# Shaping a minibinder for a Sistotremastrum DRBM protein

The starting design is a 65-residue minibinder with three helices. Its target is a DRBM domain-containing protein from Sistotremastrum, and the sequence here may be just one domain of it. Every structure and binding effect described is a computer prediction, with nothing measured.

Target: MPGQTEWQRFQALIRAHQFQTDDYLNKLNELAQQNHINLTWNDTSDGPSHDKLWQSYPTVGGEALGKFLQAAANRQAARGLSAREVYSQIRGL

Starting design: SEEEEEVISFLEIAKGFNRDEKIAALRAMIRYLERRARRSKDPKRRRNLRMGIEMLEELLRMLEQ

This is the structural model for those sequences.
């Protein structure tokens, strides 16, 4: 539709597709790729190598979505928590 | 402290967020730090984590006014 952002399009796709597993990170990446949505993850870390803080949040179509920032002990866990937050909020869970 | 530096690093990232995003990010970080404090067996680390949590909770209160 005219005037929709990629983030608005991605939200509509998420609302239309119930994920059958709890692998939200892989499912969101797959959904974005299949629908030509530019989804990227902004990851940062701090702290000593044995006890790192990782933070992650998504960017969709150039729109940084800081409200989905999550933190964890490793990059994939932080991305996974952020992806779960996106899915949960958009689907109203 | 290391815990203090982690809080500062988060604040640098969150500086660019709008108000609603800052609030959401603060809540997520506080939740993570609380879990980390509960797991820590080192009293000094637990104390430093709780000080960081208190700092972030104060910021959250100021933003929600």
């Amino acid at each position: 539709m005219p005037g929709q952002t990629e983030w608005q399009r991605f939200q509509a796709l998420i609302r239309a597709h119930q994920f059958q597993t709890d692998d939200y990170l892989n499912k969101l990446n797959e959904l974005a790729q299949q629908n030509h949505i530019n989804l990227t993850w902004n990851d940062t870390s701090d702290g000593p190598s044995h006890d790192k803080l990782w933070q992650s949040y998504p960017t969709v179509g150039g729109e940084a979505l800081g409200k989905f920032l999550q933190a964890a002990a490793n990059r994939q866990a932080a991305r996974g928590l952020s992806a779960r937050e996106v899915y949960s909020q958009i689907r109203g869970l | 402290s290391e815990e203090e530096e982690e809080v500062i690093s988060f604040l640098e990232i969150a500086k660019g967020f709008n108000r609603d995003e800052k609030i959401a990010a603060l809540r997520a970080m506080i939740r993570y730090l609380e879990r980390r404090a509960r797991r820590s067996k080192d009293p000094k680390r637990r104390r430093n984590l709780r000080m960081g949590i208190e700092m972030l909770e104060e910021l959250l209160r100021m933003l929600e006014q």

The binder lays its first two helices across the target's strands and neighbouring loops. Along helix 1, Glu2, Glu6, Ser9, Phe10 and Ile13 cover a stretch that includes the target's Pro48, Leu53, Asp46, Gln55 and Thr44. Phe17, in the binder's connecting loop, rests on the target's Tyr57, Gly66 and Leu69. Helix 2 runs from Glu21, beside the target's Gly66, past Met29 and Tyr32 to Arg36. That arginine and Arg45 of helix 3 both form salt bridges with the target's Asp51.

Round 1. A24L enlarges a helix 2 alanine that touches the target's Lys67. Swapped into the starting design, it is predicted to impair binding severely. No reliable bound arrangement emerges, perhaps because leucine needs more room than the target's loop leaves.

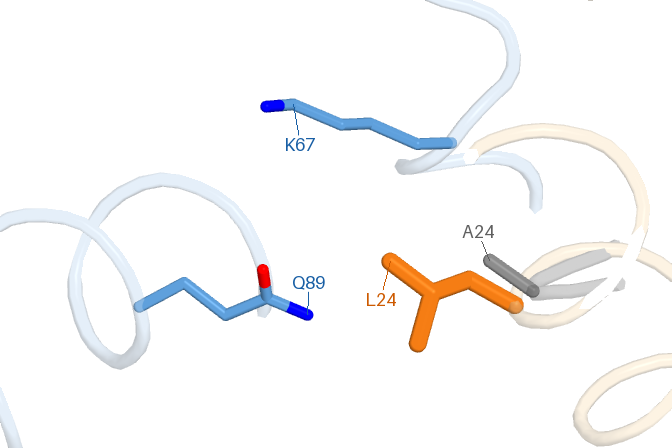
A24L near the target's Lys67 and Gln89, with the old side chain gray, the new one orange and target residues blue. These views use one predicted model apiece and draw its polar contacts as dashes; the text goes by what most predictions agree on, which may be fewer bonds.

Round 2. I13V trims a helix 1 isoleucine resting on the target's Thr44. The variant is modelled to engage the target more strongly than the starting design, and becomes the best design so far. Val13 touches the target's Thr44 and Gln55, and binder Ser9 gains a hydrogen bond to that glutamine, though binder Arg36 loses one to the target's Asp51 backbone. The shorter side chain may let the helix settle more comfortably.

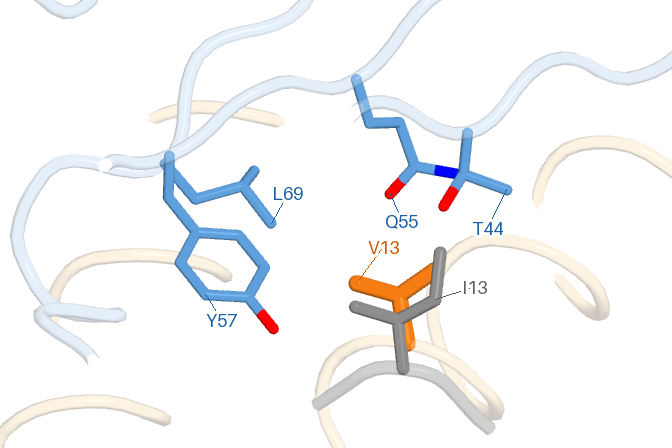
I13V with the target's Thr44, Gln55, Tyr57 and Leu69.

Round 3. S9K replaces the serine beside the target's Asp46 and Gln55, while Y32T removes a ring lying on the target's Leu53, Ala71 and Ala72. The predicted verdict is greatly reduced binding. The binder cannot be placed with confidence. Lost aromatic packing or crowding by lysine could each be responsible.

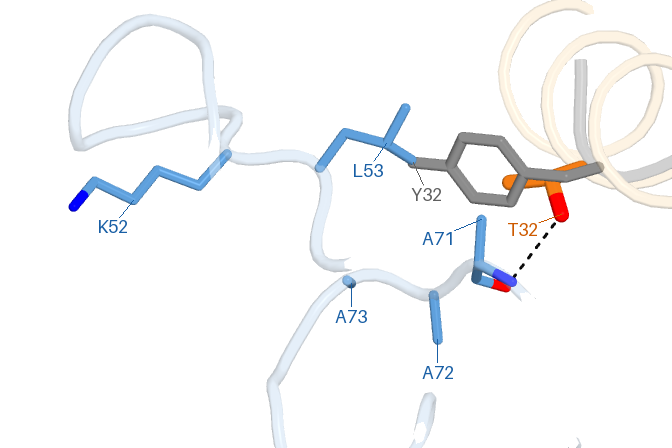
Y32T with the target's Lys52, Leu53, Ala71, Ala72 and Ala73.

Round 4. F10Y and F17Y add hydroxyls to two rings, the first against the target's Gln55 and Leu69, the second against its Tyr57, Gly66 and Leu69. The variant is expected to lose much of its affinity. No trustworthy complex results. Burying a hydroxyl without a hydrogen-bond partner is costly, and that could apply at either site.

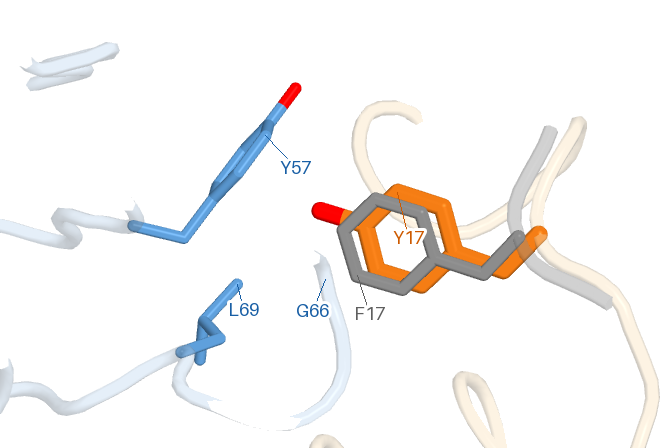
F17Y, laid onto the earlier design's pose, with the target's Tyr57, Gly66 and Leu69.

Round 5. A25Y puts a ring where a helix 2 alanine meets the target's Leu69. The computed result is far weaker binding. The new contacts are uncertain, but tyrosine probably cannot fit where the helix approaches so closely.

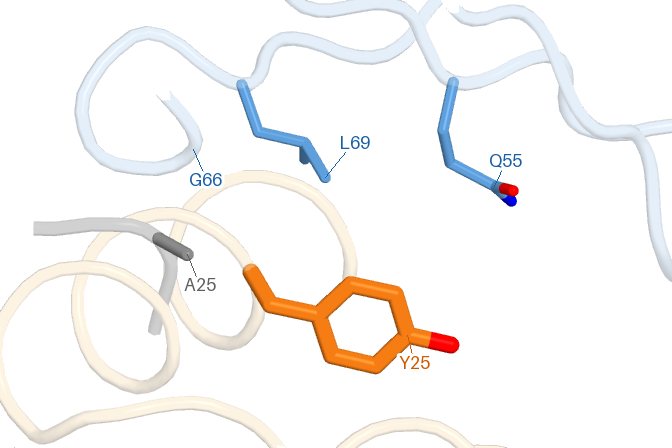
A25Y with the target's Gln55, Gly66 and Leu69.

Round 6. A28L changes the alanine a turn further along, which touches the target's Gln70. Introduced into the best design so far, it sharply impairs predicted binding. The binder finds no clear seat, suggesting that this face of helix 2 needs to stay flat.

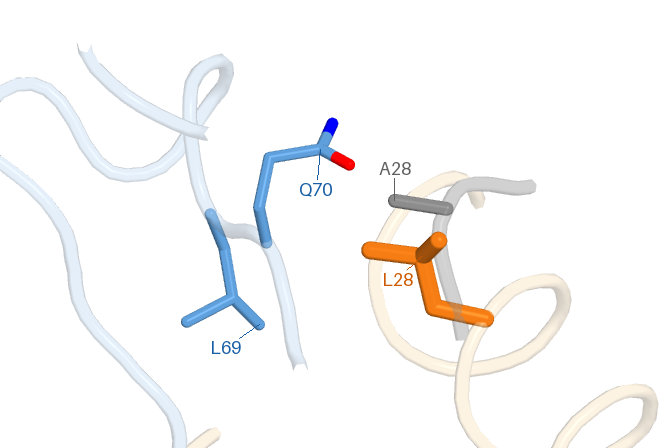
A28L beside the target's Leu69 and Gln70.

Round 7. M29K and Y32F alter helix 2 neighbours that both touch the target's Leu53 and Ala71, with the methionine also reaching its Gln55 and the tyrosine its Ala72. The variant is modelled to engage far less strongly than the best design so far. The binder shifts: Lys29 forms a salt bridge with the target's Asp46, and both new residues keep the leucine contact but leave the alanines. A charge within this hydrophobic patch is a plausible cause, although the missing hydroxyl may also matter.

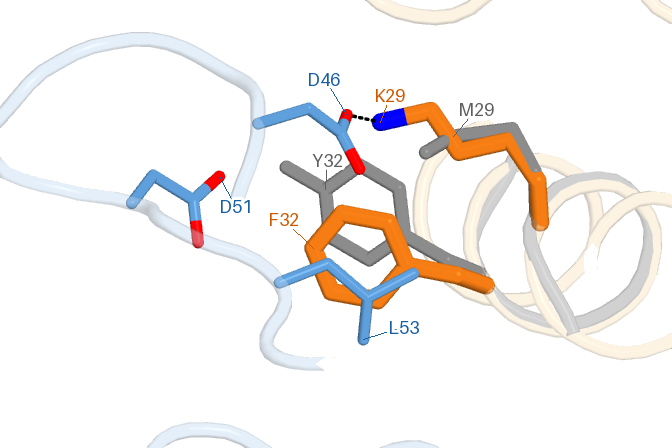
M29K and Y32F, with the old binder laid onto the new pose, near the target's Asp46, Asp51 and Leu53.

Round 8. F17E puts an acid in place of the loop ring that covers the target's Tyr57, Gly66 and Leu69. The computed verdict is much poorer binding. No dependable placement is found. Glutamate probably makes a poor substitute because it lacks a broad nonpolar face and must shed water to sit there.

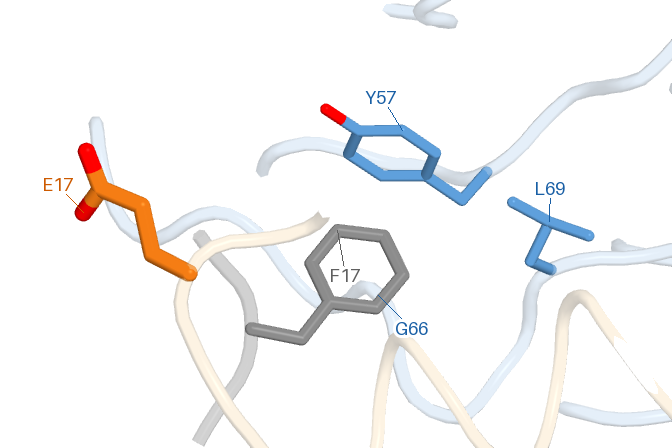
F17E with the target's Tyr57, Gly66 and Leu69.

Round 9. E6M replaces a helix 1 glutamate touching the target's Leu53, and E21W replaces the helix 2 glutamate that hydrogen-bonds to the target's Gly66 backbone. Predicted affinity falls steeply. Met6 keeps the leucine contact, and Trp21 spreads over the target's loop from Ala64 to Lys67 but makes no hydrogen bond. Wider contact may not repay that loss, though neither mutation is tested alone.

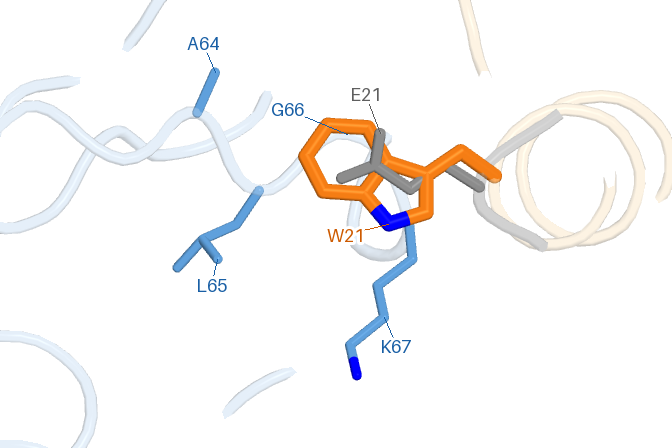
E21W with the target's Ala64, Leu65, Gly66 and Lys67.

Round 10. E21T changes only the glutamate that sits against the target's Gly66 and Lys67. The calculation gives far weaker binding. Thr21 still touches the glycine but makes no backbone hydrogen bond, and the binder's Ser9 and Val13 lose the target's Gln55. A carboxylate seems to help anchor this end of helix 2.

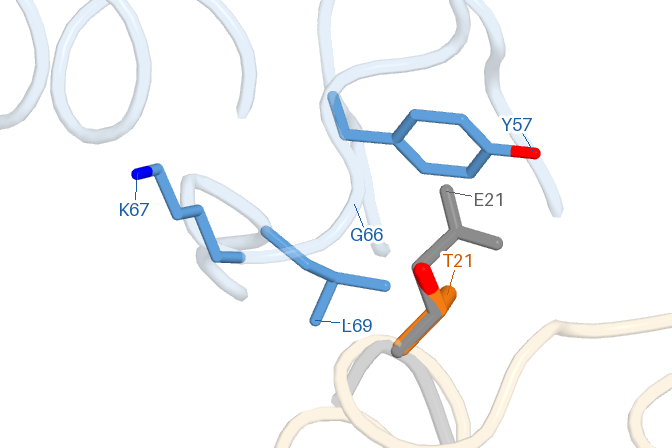
E21T, with the old binder laid onto the new pose, near the target's Tyr57, Gly66, Lys67 and Leu69.

Round 11. E6Y adds a ring where glutamate meets the target's Leu53, while F17N removes the ring over the target's Tyr57 and Leu69. Together they are predicted to impair binding badly. The complex is too uncertain to interpret. Round 8 makes the loss of binder Phe17 a suspect, without clearing Tyr6.

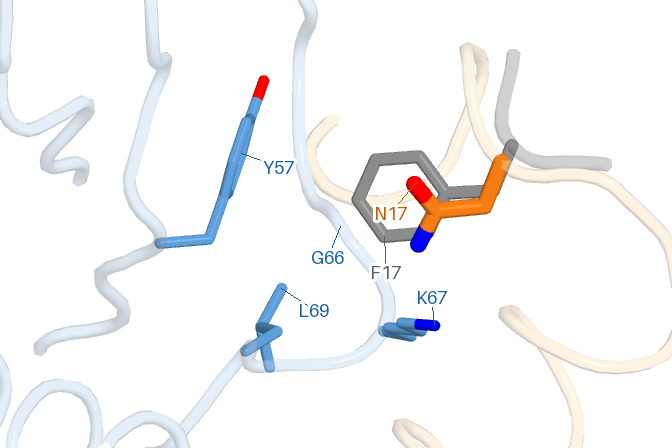
F17N with the target's Tyr57, Gly66, Lys67 and Leu69.

Round 12. V13N exchanges the valine on the target's Thr44 and Gln55 for a polar amide. The variant is expected to engage much less strongly than the best design so far. No convincing arrangement appears. Despite its polar neighbours, this position seems to need nonpolar packing.

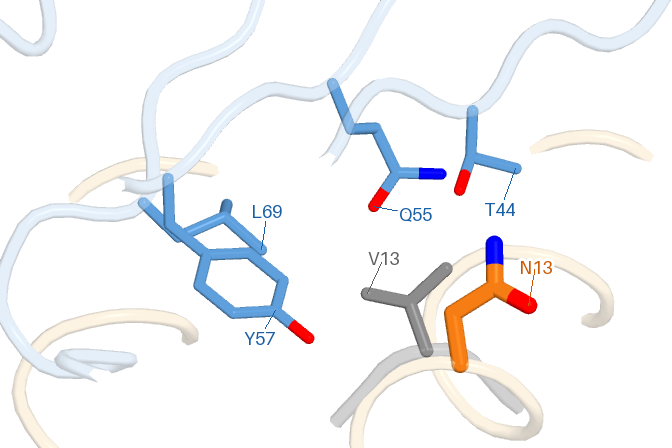
V13N, laid onto the earlier design's pose, with the target's Thr44, Gln55, Tyr57 and Leu69.

Round 13. E21V places a branched hydrocarbon where glutamate bonds to the target's Gly66 backbone. The verdict is a large drop in predicted binding. The binder's position is unresolved, but valine's side chain cannot accept a hydrogen bond, which fits the anchoring idea.

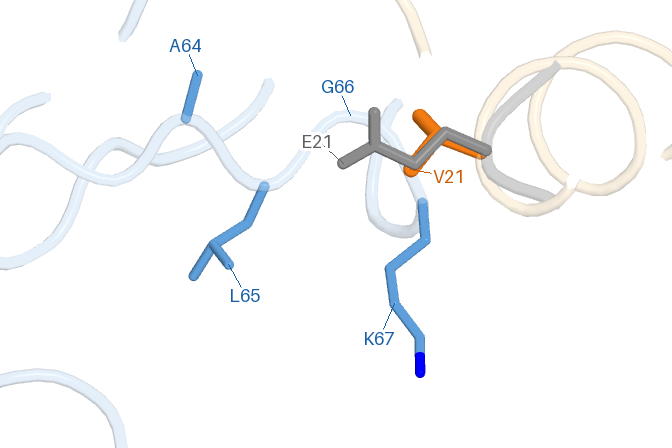
E21V, laid onto the earlier design's pose, with the target's Ala64, Leu65, Gly66 and Lys67.

Round 14. S9Y enlarges the serine by the target's Asp46 and Gln55, and A25N enlarges the alanine on the target's Leu69. The variant loses a great deal of computed affinity. With no reliable structure to inspect, crowding at either site is only a reasonable guess.

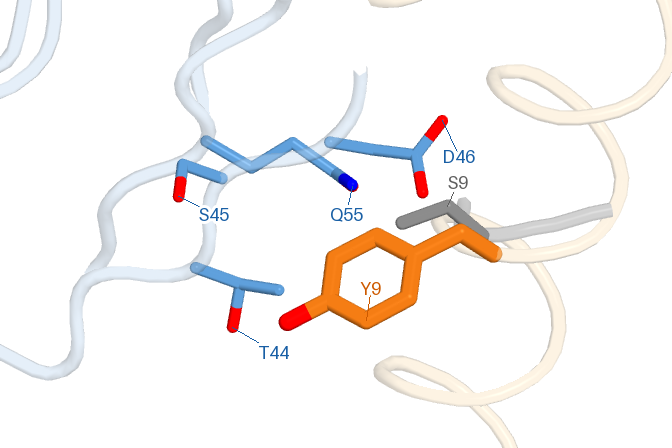
S9Y, laid onto the earlier design's pose, with the target's Thr44, Ser45, Asp46 and Gln55.

Round 15. F17K replaces the ring on the target's Tyr57, Gly66 and Leu69, and R36I replaces an arginine paired with the target's Asp51. Binding is computed to be far weaker. No clear docking survives. The pair removes both an aromatic contact and a salt bridge, and their costs cannot be separated.

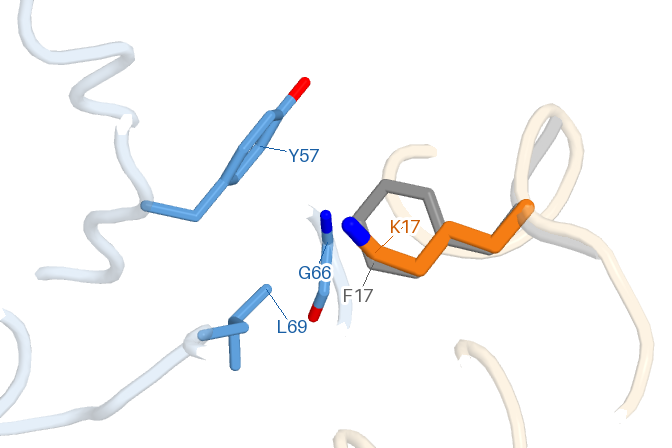
F17K, laid onto the earlier design's pose, with the target's Tyr57, Gly66 and Leu69.

Round 16. R45K changes the helix 3 arginine that also pairs with the target's Asp51. Swapped into the best design so far, it leaves predicted binding about the same and is not kept. Lys45 makes the same salt bridge, so either positive side chain appears to serve.

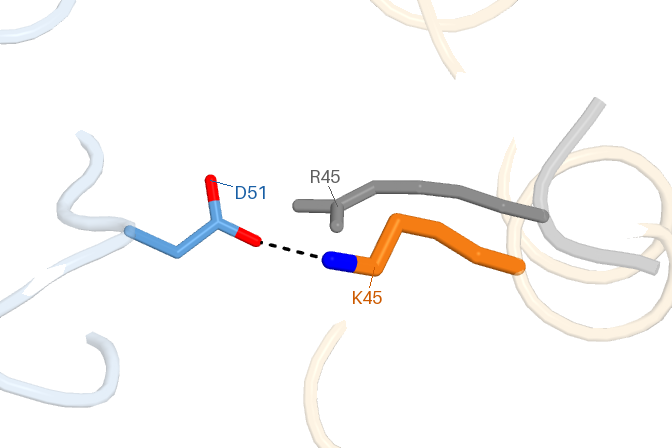
R45K beside the target's Asp51.

Round 17. S9D introduces an acid where serine touches the target's Asp46 and hydrogen-bonds to its Gln55. The variant is modelled to engage far less strongly than the best design so far. Asp9 lies against the target's aspartate and lacks the hydrogen bond. Repulsion between the two negative charges is the likely problem.

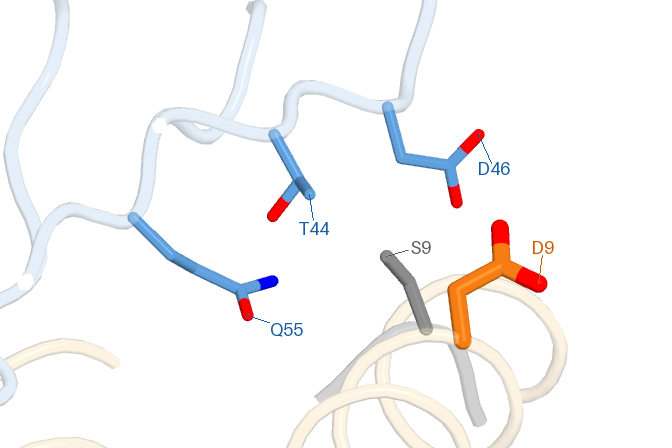
S9D with the target's Thr44, Asp46 and Gln55.

Round 18. E6K reverses the charge of the glutamate on the target's Leu53, and E21D shortens the one on the target's Gly66 and Lys67. The predicted verdict is improved binding, and both mutations join I13V in the best design so far. Lys6 keeps the leucine contact and adds a salt bridge and a backbone hydrogen bond with the target's Asp51, while Asp21 preserves the bond to the glycine. The new pairing may drive the gain, but neither mutation is isolated. It comes even though binder Glu3 now lies near the target's Asp51, and the contacts with the target's Gln55 gained in round 2 disappear.

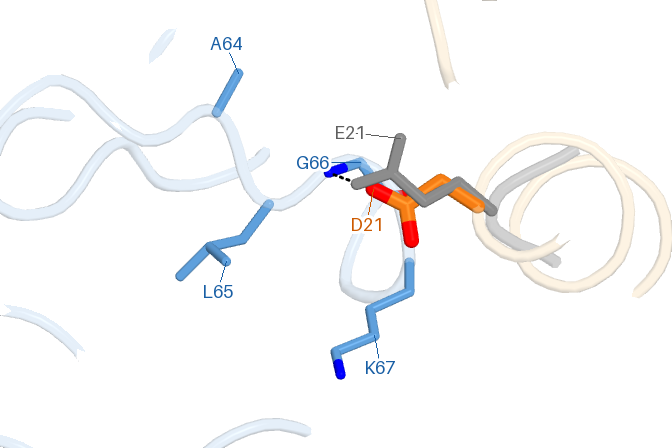
E21D with the target's Ala64, Leu65, Gly66 and Lys67.

Round 19. E2L replaces a helix 1 glutamate touching the target's Pro48 near its Asp51, and S9N replaces the serine on the target's Asp46. The variant roughly keeps its predicted affinity and is not carried forward. Both packing contacts persist, binder Asn9 hydrogen-bonds to the target's Gln55, and binder Asp21 gains a bond to the target's Lys67 backbone. These contacts do not explain the lack of a gain.

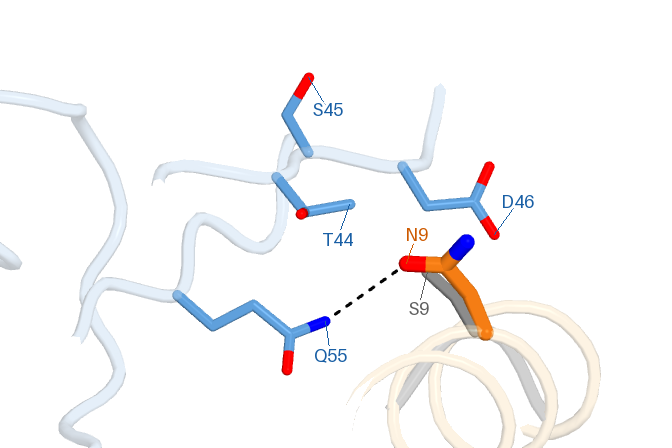
S9N with the target's Thr44, Ser45, Asp46 and Gln55.

The best design overall comes from round 18 and carries E6K, I13V and E21D. It is predicted to bind far better than the starting design, with a confidently modelled interface.

Final design: SEEEEKVISFLEVAKGFNRDDKIAALRAMIRYLERRARRSKDPKRRRNLRMGIEMLEELLRMLEQ

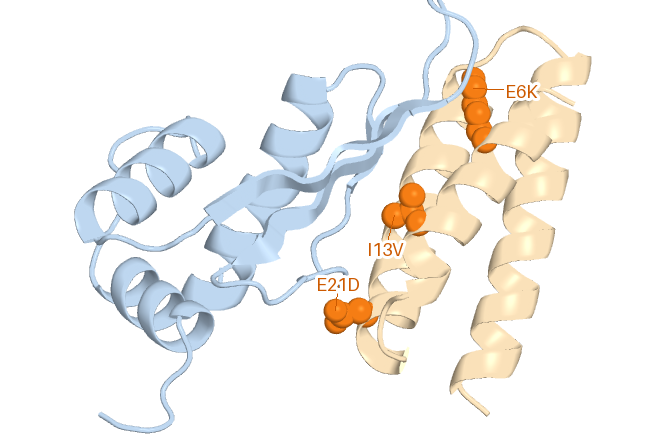
The final complex, with the target pale blue, the binder pale orange and the side chains changed by E6K, I13V and E21D as orange spheres.

For this target, the predictions favor a closely fitted nonpolar centre. The binder's Phe10, Val13 and Phe17 cover the target's Thr44, Gln55, Tyr57 and Leu69, while its Met29 and Tyr32 cover the target's Leu53, Ala71 and Ala72. Single mutations support a compact hydrophobe at binder position 13, the ring at 17, and small side chains at 24, 25 and 28. The case for keeping positions 10, 29 and 32 rests on paired mutations.

Around that centre, the predictions favor positive charges at binder positions 6, 36 and 45, facing the target's Asp51. They also favor an acid at binder position 21 to meet the target's Gly66 backbone, and a small, neutral polar residue at binder position 9. They argue against bulk on the flat face of helix 2, charged or more polar replacements in the nonpolar centre, and an acid at position 9 pressed against the target's Asp46.